Side-chain replacements in an antibody Fv modelled against cytochrome c

The target was a cytochrome c from Alphaproteobacteria, possibly a single domain of a longer protein. The site combined loops with the faces of several helices, presenting hydrophobic side chains interspersed with polar and charged ones. All structures and binding outcomes came from computer models of the interface, and none was measured.

Target sequence: MLAVQRGETIVQTYCSQCHAVGKTGSSPLSAAPPLRDLHKRYPVEHLEEAFAEGIYTGHPEMPRFEFEPDQIDDLIAYLKSLE

Starting Fv: VH: EVQLVESGAEVVKPGASVKMSCKASGYTFTEYFMHWIKQTPGQGLEWIGAIDPYDGSTSYTQKFKVKATLTSDKSSSTAYMQLSSLTSEDSAVYFCARSSLIIPFIFDYWGQGTSVTVSS VL: DIVMTQSPASLTVSLGQRATISCRASKSDPNAPIDFLHWYQQRPGQPPKLLIYLVSNLASGVPARFNGSGSGTDFTLNIHPVEEEDAATYYCQHLQGATVTFGSGTKLEIK

A model of the two together, with the target as the first chain:
Amino acid sequence: MLAVQRGETIVQTYCSQCHAVGKTGSSPLSAAPPLRDLHKRYPVEHLEEAFAEGIYTGHPEMPRFEFEPDQIDDLIAYLKSLE
Amino acid sequence: EVQLVESGAEVVKPGASVKMSCKASGYTFTEYFMHWIKQTPGQGLEWIGAIDPYDGSTSYTQKFKVKATLTSDKSSSTAYMQLSSLTSEDSAVYFCARSSLIIPFIFDYWGQGTSVTVSS
Amino acid sequence: DIVMTQSPASLTVSLGQRATISCRASKSDPNAPIDFLHWYQQRPGQPPKLLIYLVSNLASGVPARFNGSGSGTDFTLNIHPVEEEDAATYYCQHLQGATVTFGSGTKLEIK
Repeated sequence: MLAVQRGETIVQTYCSQCHAVGKTGSSPLSAAPPLRDLHKRYPVEHLEEAFAEGIYTGHPEMPRFEFEPDQIDDLIAYLKSLE
Repeated sequence: EVQLVESGAEVVKPGASVKMSCKASGYTFTEYFMHWIKQTPGQGLEWIGAIDPYDGSTSYTQKFKVKATLTSDKSSSTAYMQLSSLTSEDSAVYFCARSSLIIPFIFDYWGQGTSVTVSS
Repeated sequence: DIVMTQSPASLTVSLGQRATISCRASKSDPNAPIDFLHWYQQRPGQPPKLLIYLVSNLASGVPARFNGSGSGTDFTLNIHPVEEEDAATYYCQHLQGATVTFGSGTKLEIK
């Protein structure tokens, strides 16, 4: 329960400008899939690696911004709750 | 190594159409949005639209909804933009740029640009 | 619509000194928990290159002499010490509600 709530806050903060982040609704960016549909592309558990590597880098040195491991766990818990 | 290689410069007449390409390499093409950005000489940058290569979904700025058409080809890892009914106001450099799917609009890699000149 | 105003439009800075570039949004989104503000460098004849994302985070390979700061409507890019390769045009970029707006650009020349 608390992990799902923290995960919801994370997706509202970082994703909601472009994605639908709840169980219903359309994405503000029409090309952006609703987060509830991400599992159709990736198993939700396998998204951990994508978030940990950062959406901003393929570089071996970590950028200042990355989701912390606890944030990634909360994100995944939230995404699972949308299935 | 991520690379975006755009098609060559175009010189076209008013009223014509042009289709440019952006070939991606060094990453999984379907995992990132592809965006197109217009740069007018002496002006700033304007976002035209984006395509999700996974399913072909598109978004456009209102200004470009009729002007631009975005497509992609997964098998060649290539995104395309067609501009129609060209006028002198369409003379510009057009960049492709990628962004992540999850937090879009951070353009971490750009193509070299395609120059379009509409001669009147 | 949000207008992004950059100032100055151009500046000339001596090698080794500080360059300060400002980007101002005409309004802010009171419901946005963070600022989606990014900076790009464009050298002559080249595409833009990501410098800083989400206000203050350095992109991969960007040296620590680049620094971004700000919040709400007022954002700043600082370059210290300025080096010859920094001669370029700098653009800020703002995202609000899936709407992207670029600043008008600031041309930096090295003296």

The prefixes H: and L: denote the antibody's heavy and light chains, each numbered sequentially, and unprefixed residues belong to the target. Initially, CDR-H3 lay against Y14, C18, L29, F51 and I55, among others. CDR-H2 met S30, A31 and R41, while the light chain reached T13, Y14, Q17 and F65. Each mutant was built from, and compared with, the best design up to that point, termed the working design.

The replacements H:E31L and H:Y54W were together predicted to be advantageous. Leucine preserved the glutamate's contact with Y42, and tryptophan reached both R41 and Y42, where tyrosine had met only R41. A larger ring and an uncharged neighbour plausibly suited this aromatic patch, although the pose also shifted, bringing H:I106 onto F65. This mutant became the working design.

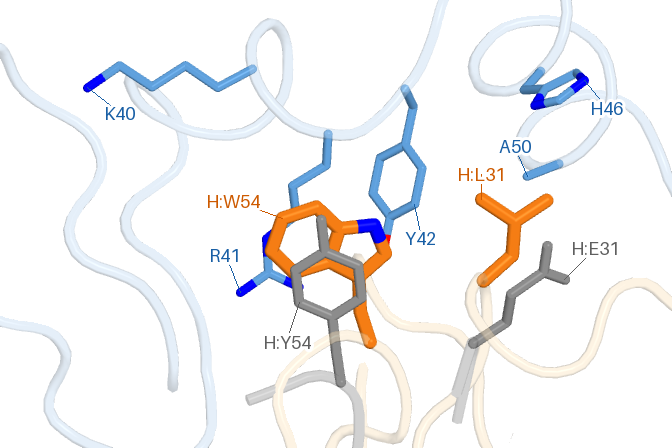
H:Y54W and H:E31L near R41 and Y42, with old side chains in gray, new ones in orange and target residues in blue. These views use one predicted model apiece and draw its polar contacts as dashes; some don't hold up in repeat predictions, and the text doesn't count them.

A mutant carrying H:S59D, H:F105L and H:I106L was predicted to bind worse. The serine had hydrogen bonded to S30 and the backbone of A31, whereas aspartate kept only the bonds to S30. In CDR-H3, H:L105 retained C18 but lost L29, and H:L106 no longer reached F65. Any of these losses could have contributed.

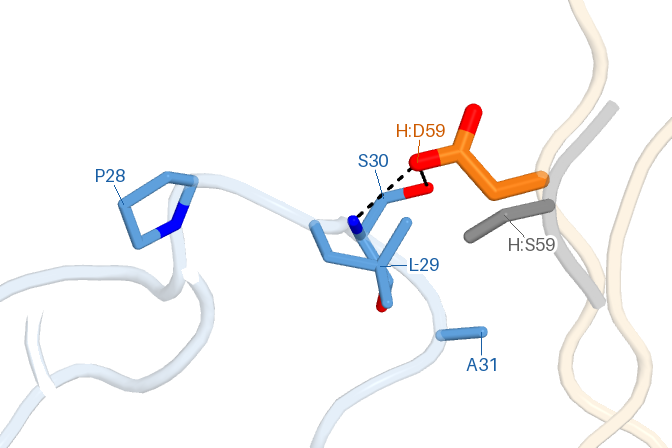
H:S59D beside L29, S30 and A31.

Combining H:W54F, H:S57K and H:D108V was predicted to be neutral. Phenylalanine held R41 but gave up Y42, and lysine only grazed the A31 against which serine had rested. Valine met R64, where aspartate had merely brushed M62, perhaps offsetting these losses. The working design was retained.

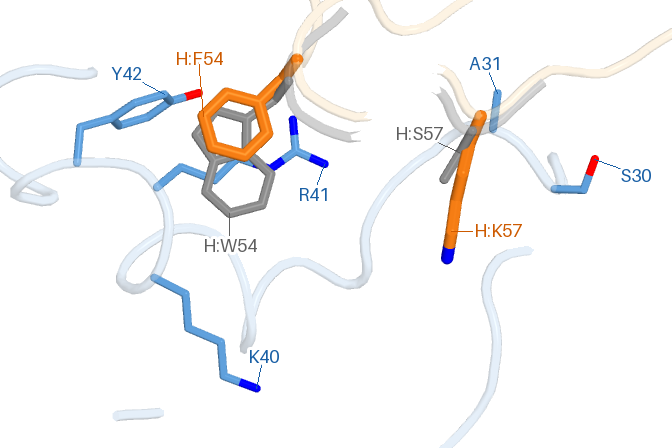
H:W54F and H:S57K with S30, A31, R41 and Y42.

On their own, H:W54F and H:S57K were predicted to be tolerated, without gain, and were not adopted. The lysine again made little contact, but phenylalanine now touched both R41 and Y42. A smaller aromatic ring therefore seemed adequate, and the pair needed no compensation from H:D108V.

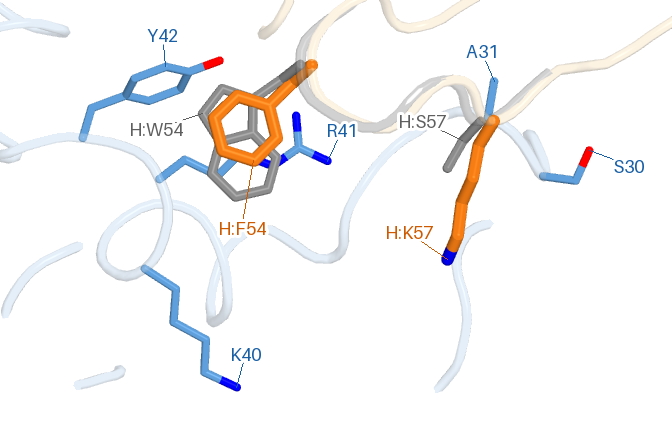
The H:W54F and H:S57K pair near S30, A31, R41 and Y42.

With H:L101F, H:I103P and L:T99S, the Fv was far less likely to bind, by the model. H:F101 kept the backbone hydrogen bond to H19 but lost the leucine's contacts with P33 and Y42. Proline abandoned Y14 and F67 for F65, and may also have distorted CDR-H3, since it restricts the backbone and cannot donate a hydrogen bond. Neither residue at L:99 touched the target consistently.

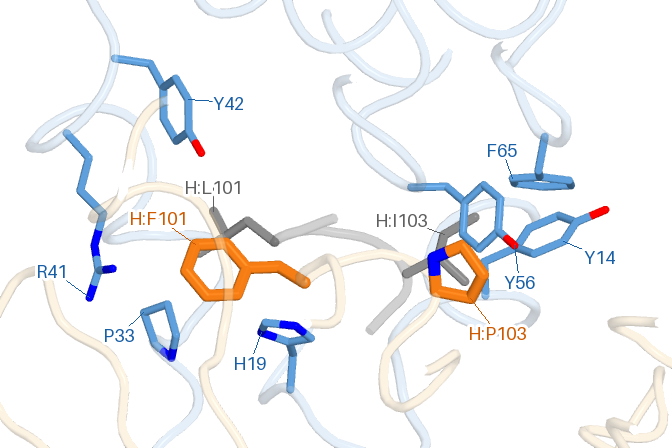
H:L101F and H:I103P among Y14, H19, P33, Y42 and F65.

H:Y27S with H:F33Y was expected to give a weaker binder. The new tyrosine kept the contacts with A31 and A32 and added a hydrogen bond to the A31 backbone, while H:27 remained away from the target. Apart from H:I106 leaving F65, the contacts offered little explanation. Removing the ring at H:27 may have deprived CDR-H1 of internal support.

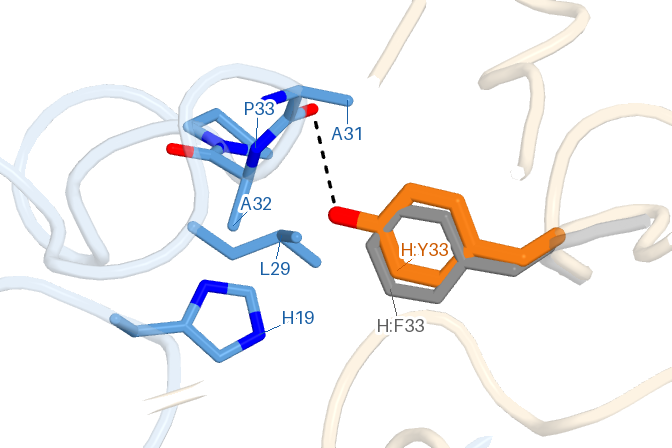
H:F33Y beside A31 and A32.

The pairing of H:S59I and H:I103A was predicted to be severely damaging. No reliable pose emerged, so only the earlier contacts could be interpreted. Isoleucine lacks the hydroxyl that serine had offered to the S30–A31 loop, and alanine is probably too short to span Y14 and F67.

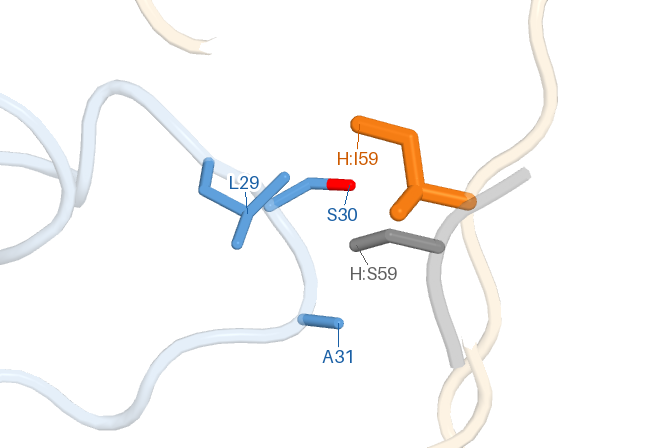
H:S59I with L29, S30 and A31.

H:T58S, H:S59G and L:S60A were jointly predicted to be deleterious. The hydrogen bond from H:58 to S30 survived, as expected of a backbone interaction, but glycine lost the hydrogen bonds of H:S59 and its contact with L29. The light-chain alanine left E61 and only skimmed nearby residues. The result again suggested a role for the H:S59 hydroxyl, without isolating it.

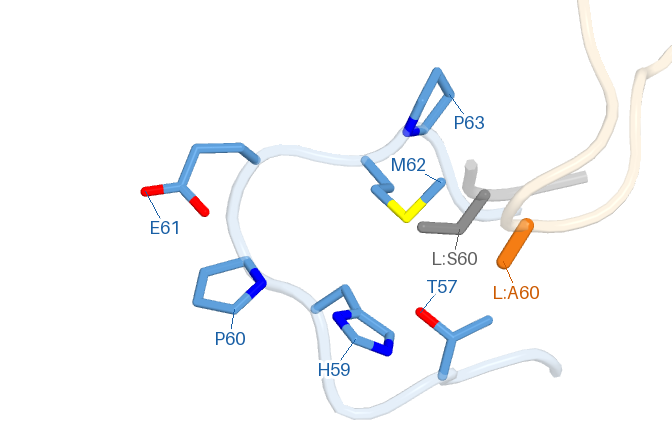
L:S60A near T57, E61, M62 and P63.

The mutant bearing H:S57T, L:F36L and L:S60G was predicted to bind less well. Threonine rested on A31 as serine had, and glycine exchanged the E61 contact for a backbone hydrogen bond with P63. L:L36 kept Q17 but lost Y14, suggesting that an aromatic ring covered this helix better, although contacts with C18, R64 and F65 also disappeared elsewhere.

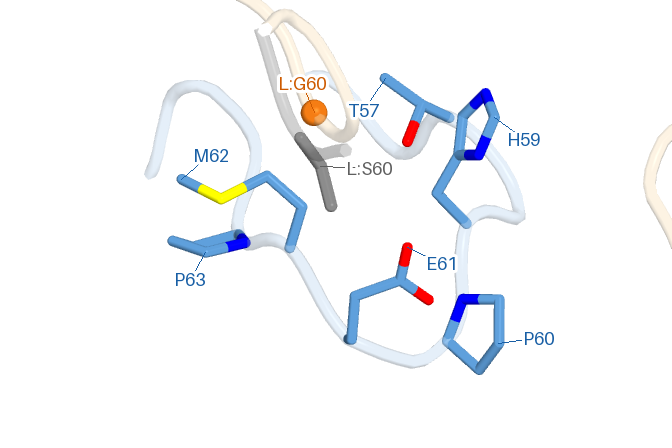
L:S60G beside E61 and P63.

Introducing H:Y27W, H:W54Q and H:Y109Q made binding less likely, by the model. Glutamine at H:54 still reached R41 and Y42, but presumably offered them less flat surface than a ring. H:27 stayed out of contact, and H:109 lost a marginal approach to H59 and E61, so effects within the antibody could not be excluded.

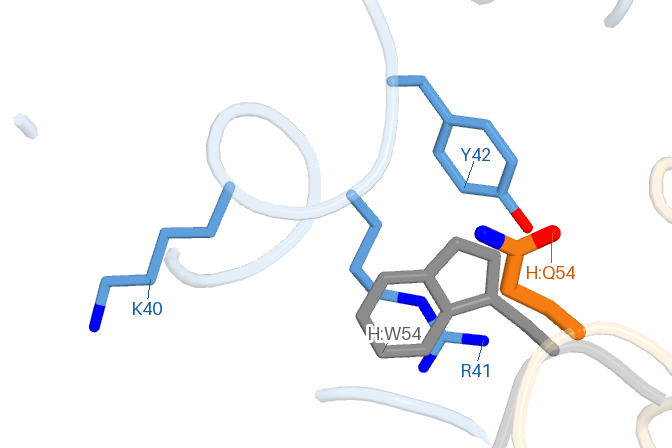
H:W54Q with K40, R41 and Y42.

For H:D52I and H:D108E, the predicted effect was neutral, and neither was kept. Isoleucine surrendered the salt bridge to R41 and settled against A31. The longer glutamate formed a salt bridge with R64, though it also approached the like-charged E53. These exchanges, with new CDR-H1 contacts at A50 and L29, may have balanced out.

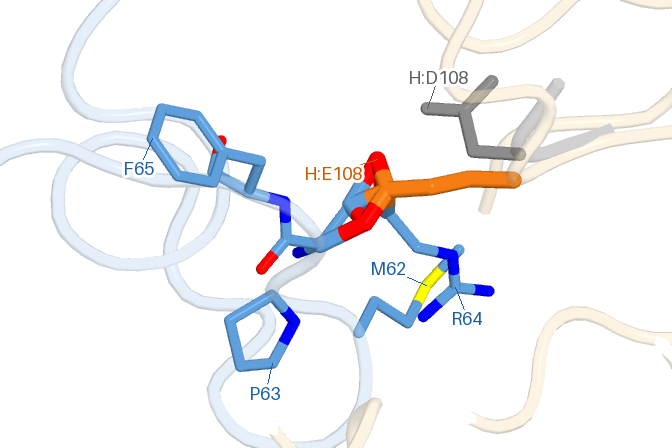
H:D108E near M62, R64 and F65.

Together, H:D108V, L:D29N and L:V100A were predicted to be beneficial. The asparagine hydrogen bonded to Q17, which aspartate had scarcely reached, while CDR-L3 lost two backbone bonds to the same residue. H:V108 only brushed F65, and L:100 remained out of contact. The new amide pairing or the removal of two negative charges may have helped, and all three replacements entered the working design.

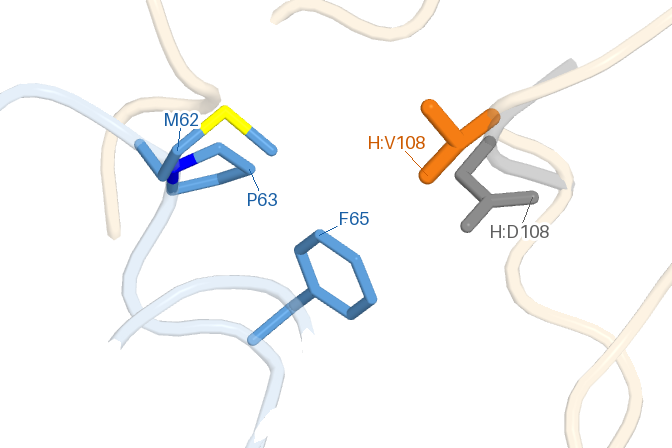
H:D108V near M62, P63 and F65.

H:P104Q, L:A59E and L:A98Y were expected to yield a much weaker binder. The model could not place this mutant with confidence. Previously, H:P104 had rested on C18 and L:A98 on P28 and L29, with L:A59 only at the edge of P63. Losing the proline may have loosened CDR-H3, or tyrosine may have crowded a space suited to a methyl group.

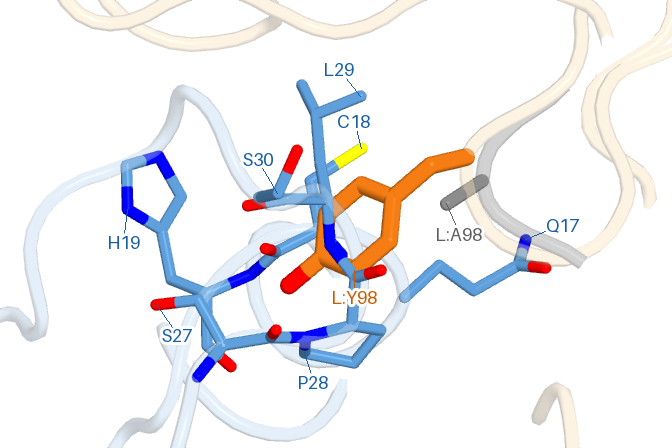
L:A98Y near P28 and L29, with the mutant superimposed on the earlier design's pose.

A mutant with H:F33L, H:S57K and H:L101F was predicted to bind better, and became the working design. H:F101 left the leucine's partners, H19 and P33, for a hydrophobic patch of L47, A50 and F51. H:L33 kept A31 and A32, H:W47 took over L29, and the lysine remained peripheral. The ring's new burial was a plausible source of the gain, suggesting that the earlier H:L101F mutant had suffered from its accompanying replacements, most likely H:I103P.

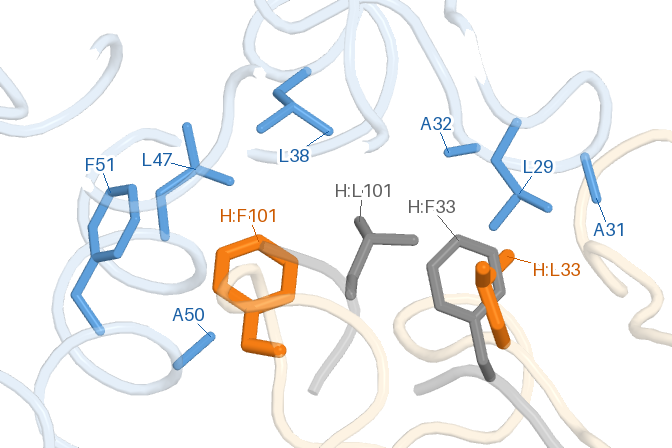
H:L101F and H:F33L with A31, A32, L47, A50 and F51.

The combination of H:L31I, H:I106A and L:A32S was predicted to be highly deleterious. It gave no dependable pose, although only H:L31 had made a firm contact, with Y42. H:I106 had no consistent partner and L:A32 lay at the fringe of Q17, so the contacts did not account for so large an effect. Altered loop shape was one possibility.

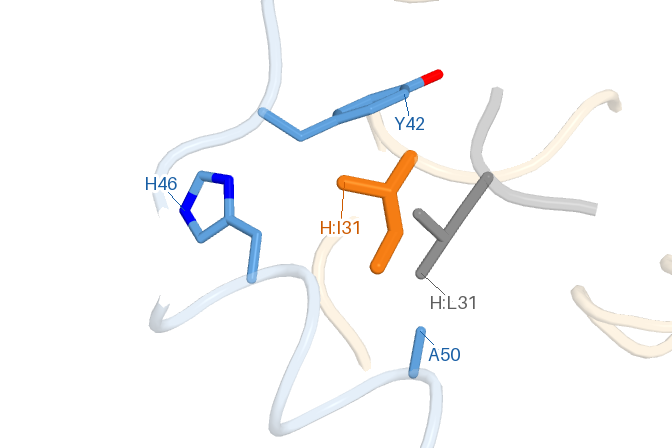
H:L31I near Y42, H46 and A50.

The best design overall carried H:E31L, H:F33L, H:Y54W, H:S57K, H:L101F, H:D108V, L:D29N and L:V100A. It was predicted to bind far better than the starting Fv, with a confidently modelled interface.

Final Fv: VH: EVQLVESGAEVVKPGASVKMSCKASGYTFTLYLMHWIKQTPGQGLEWIGAIDPWDGKTSYTQKFKVKATLTSDKSSSTAYMQLSSLTSEDSAVYFCARSSFIIPFIFVYWGQGTSVTVSS VL: DIVMTQSPASLTVSLGQRATISCRASKSNPNAPIDFLHWYQQRPGQPPKLLIYLVSNLASGVPARFNGSGSGTDFTLNIHPVEEEDAATYYCQHLQGATATFGSGTKLEIK

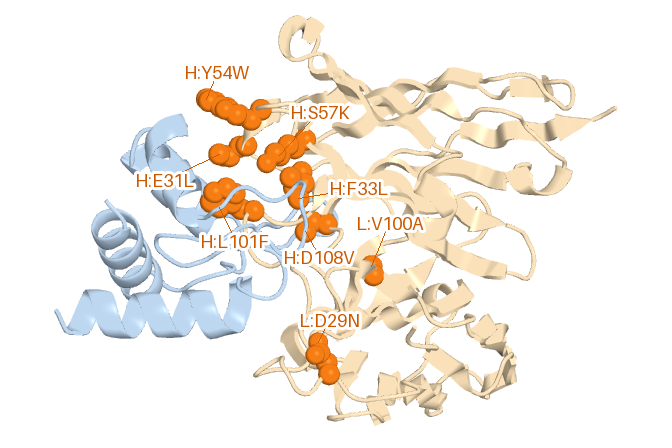
The final complex, with the target in pale blue, the Fv in pale orange and side chains differing from the start as orange spheres.

For this target, the predictions favored a hydrophobic CDR-H3: an aromatic H:101 against L47, A50 and F51, isoleucines at H:102 and H:103 reaching F51, F67 and Y14, and H:P104 and H:F105 over C18. Around this core, they favored leucine at H:31 and a ring at H:54 against Y42, a small hydroxyl at H:59 for the S30–A31 loop, an aromatic L:36 on Y14, an amide at L:29 for Q17, and a small L:98 beside P28 and L29. Salt bridges to R41 and E53 completed the interface, although the one from H:D52 appeared replaceable.

The models argued against proline or alanine at H:103, replacement of H:S59 or H:P104, truncation of H:I106 and bulk at L:98. Because every mutant combined replacements, these preferences remained inferences about individual positions.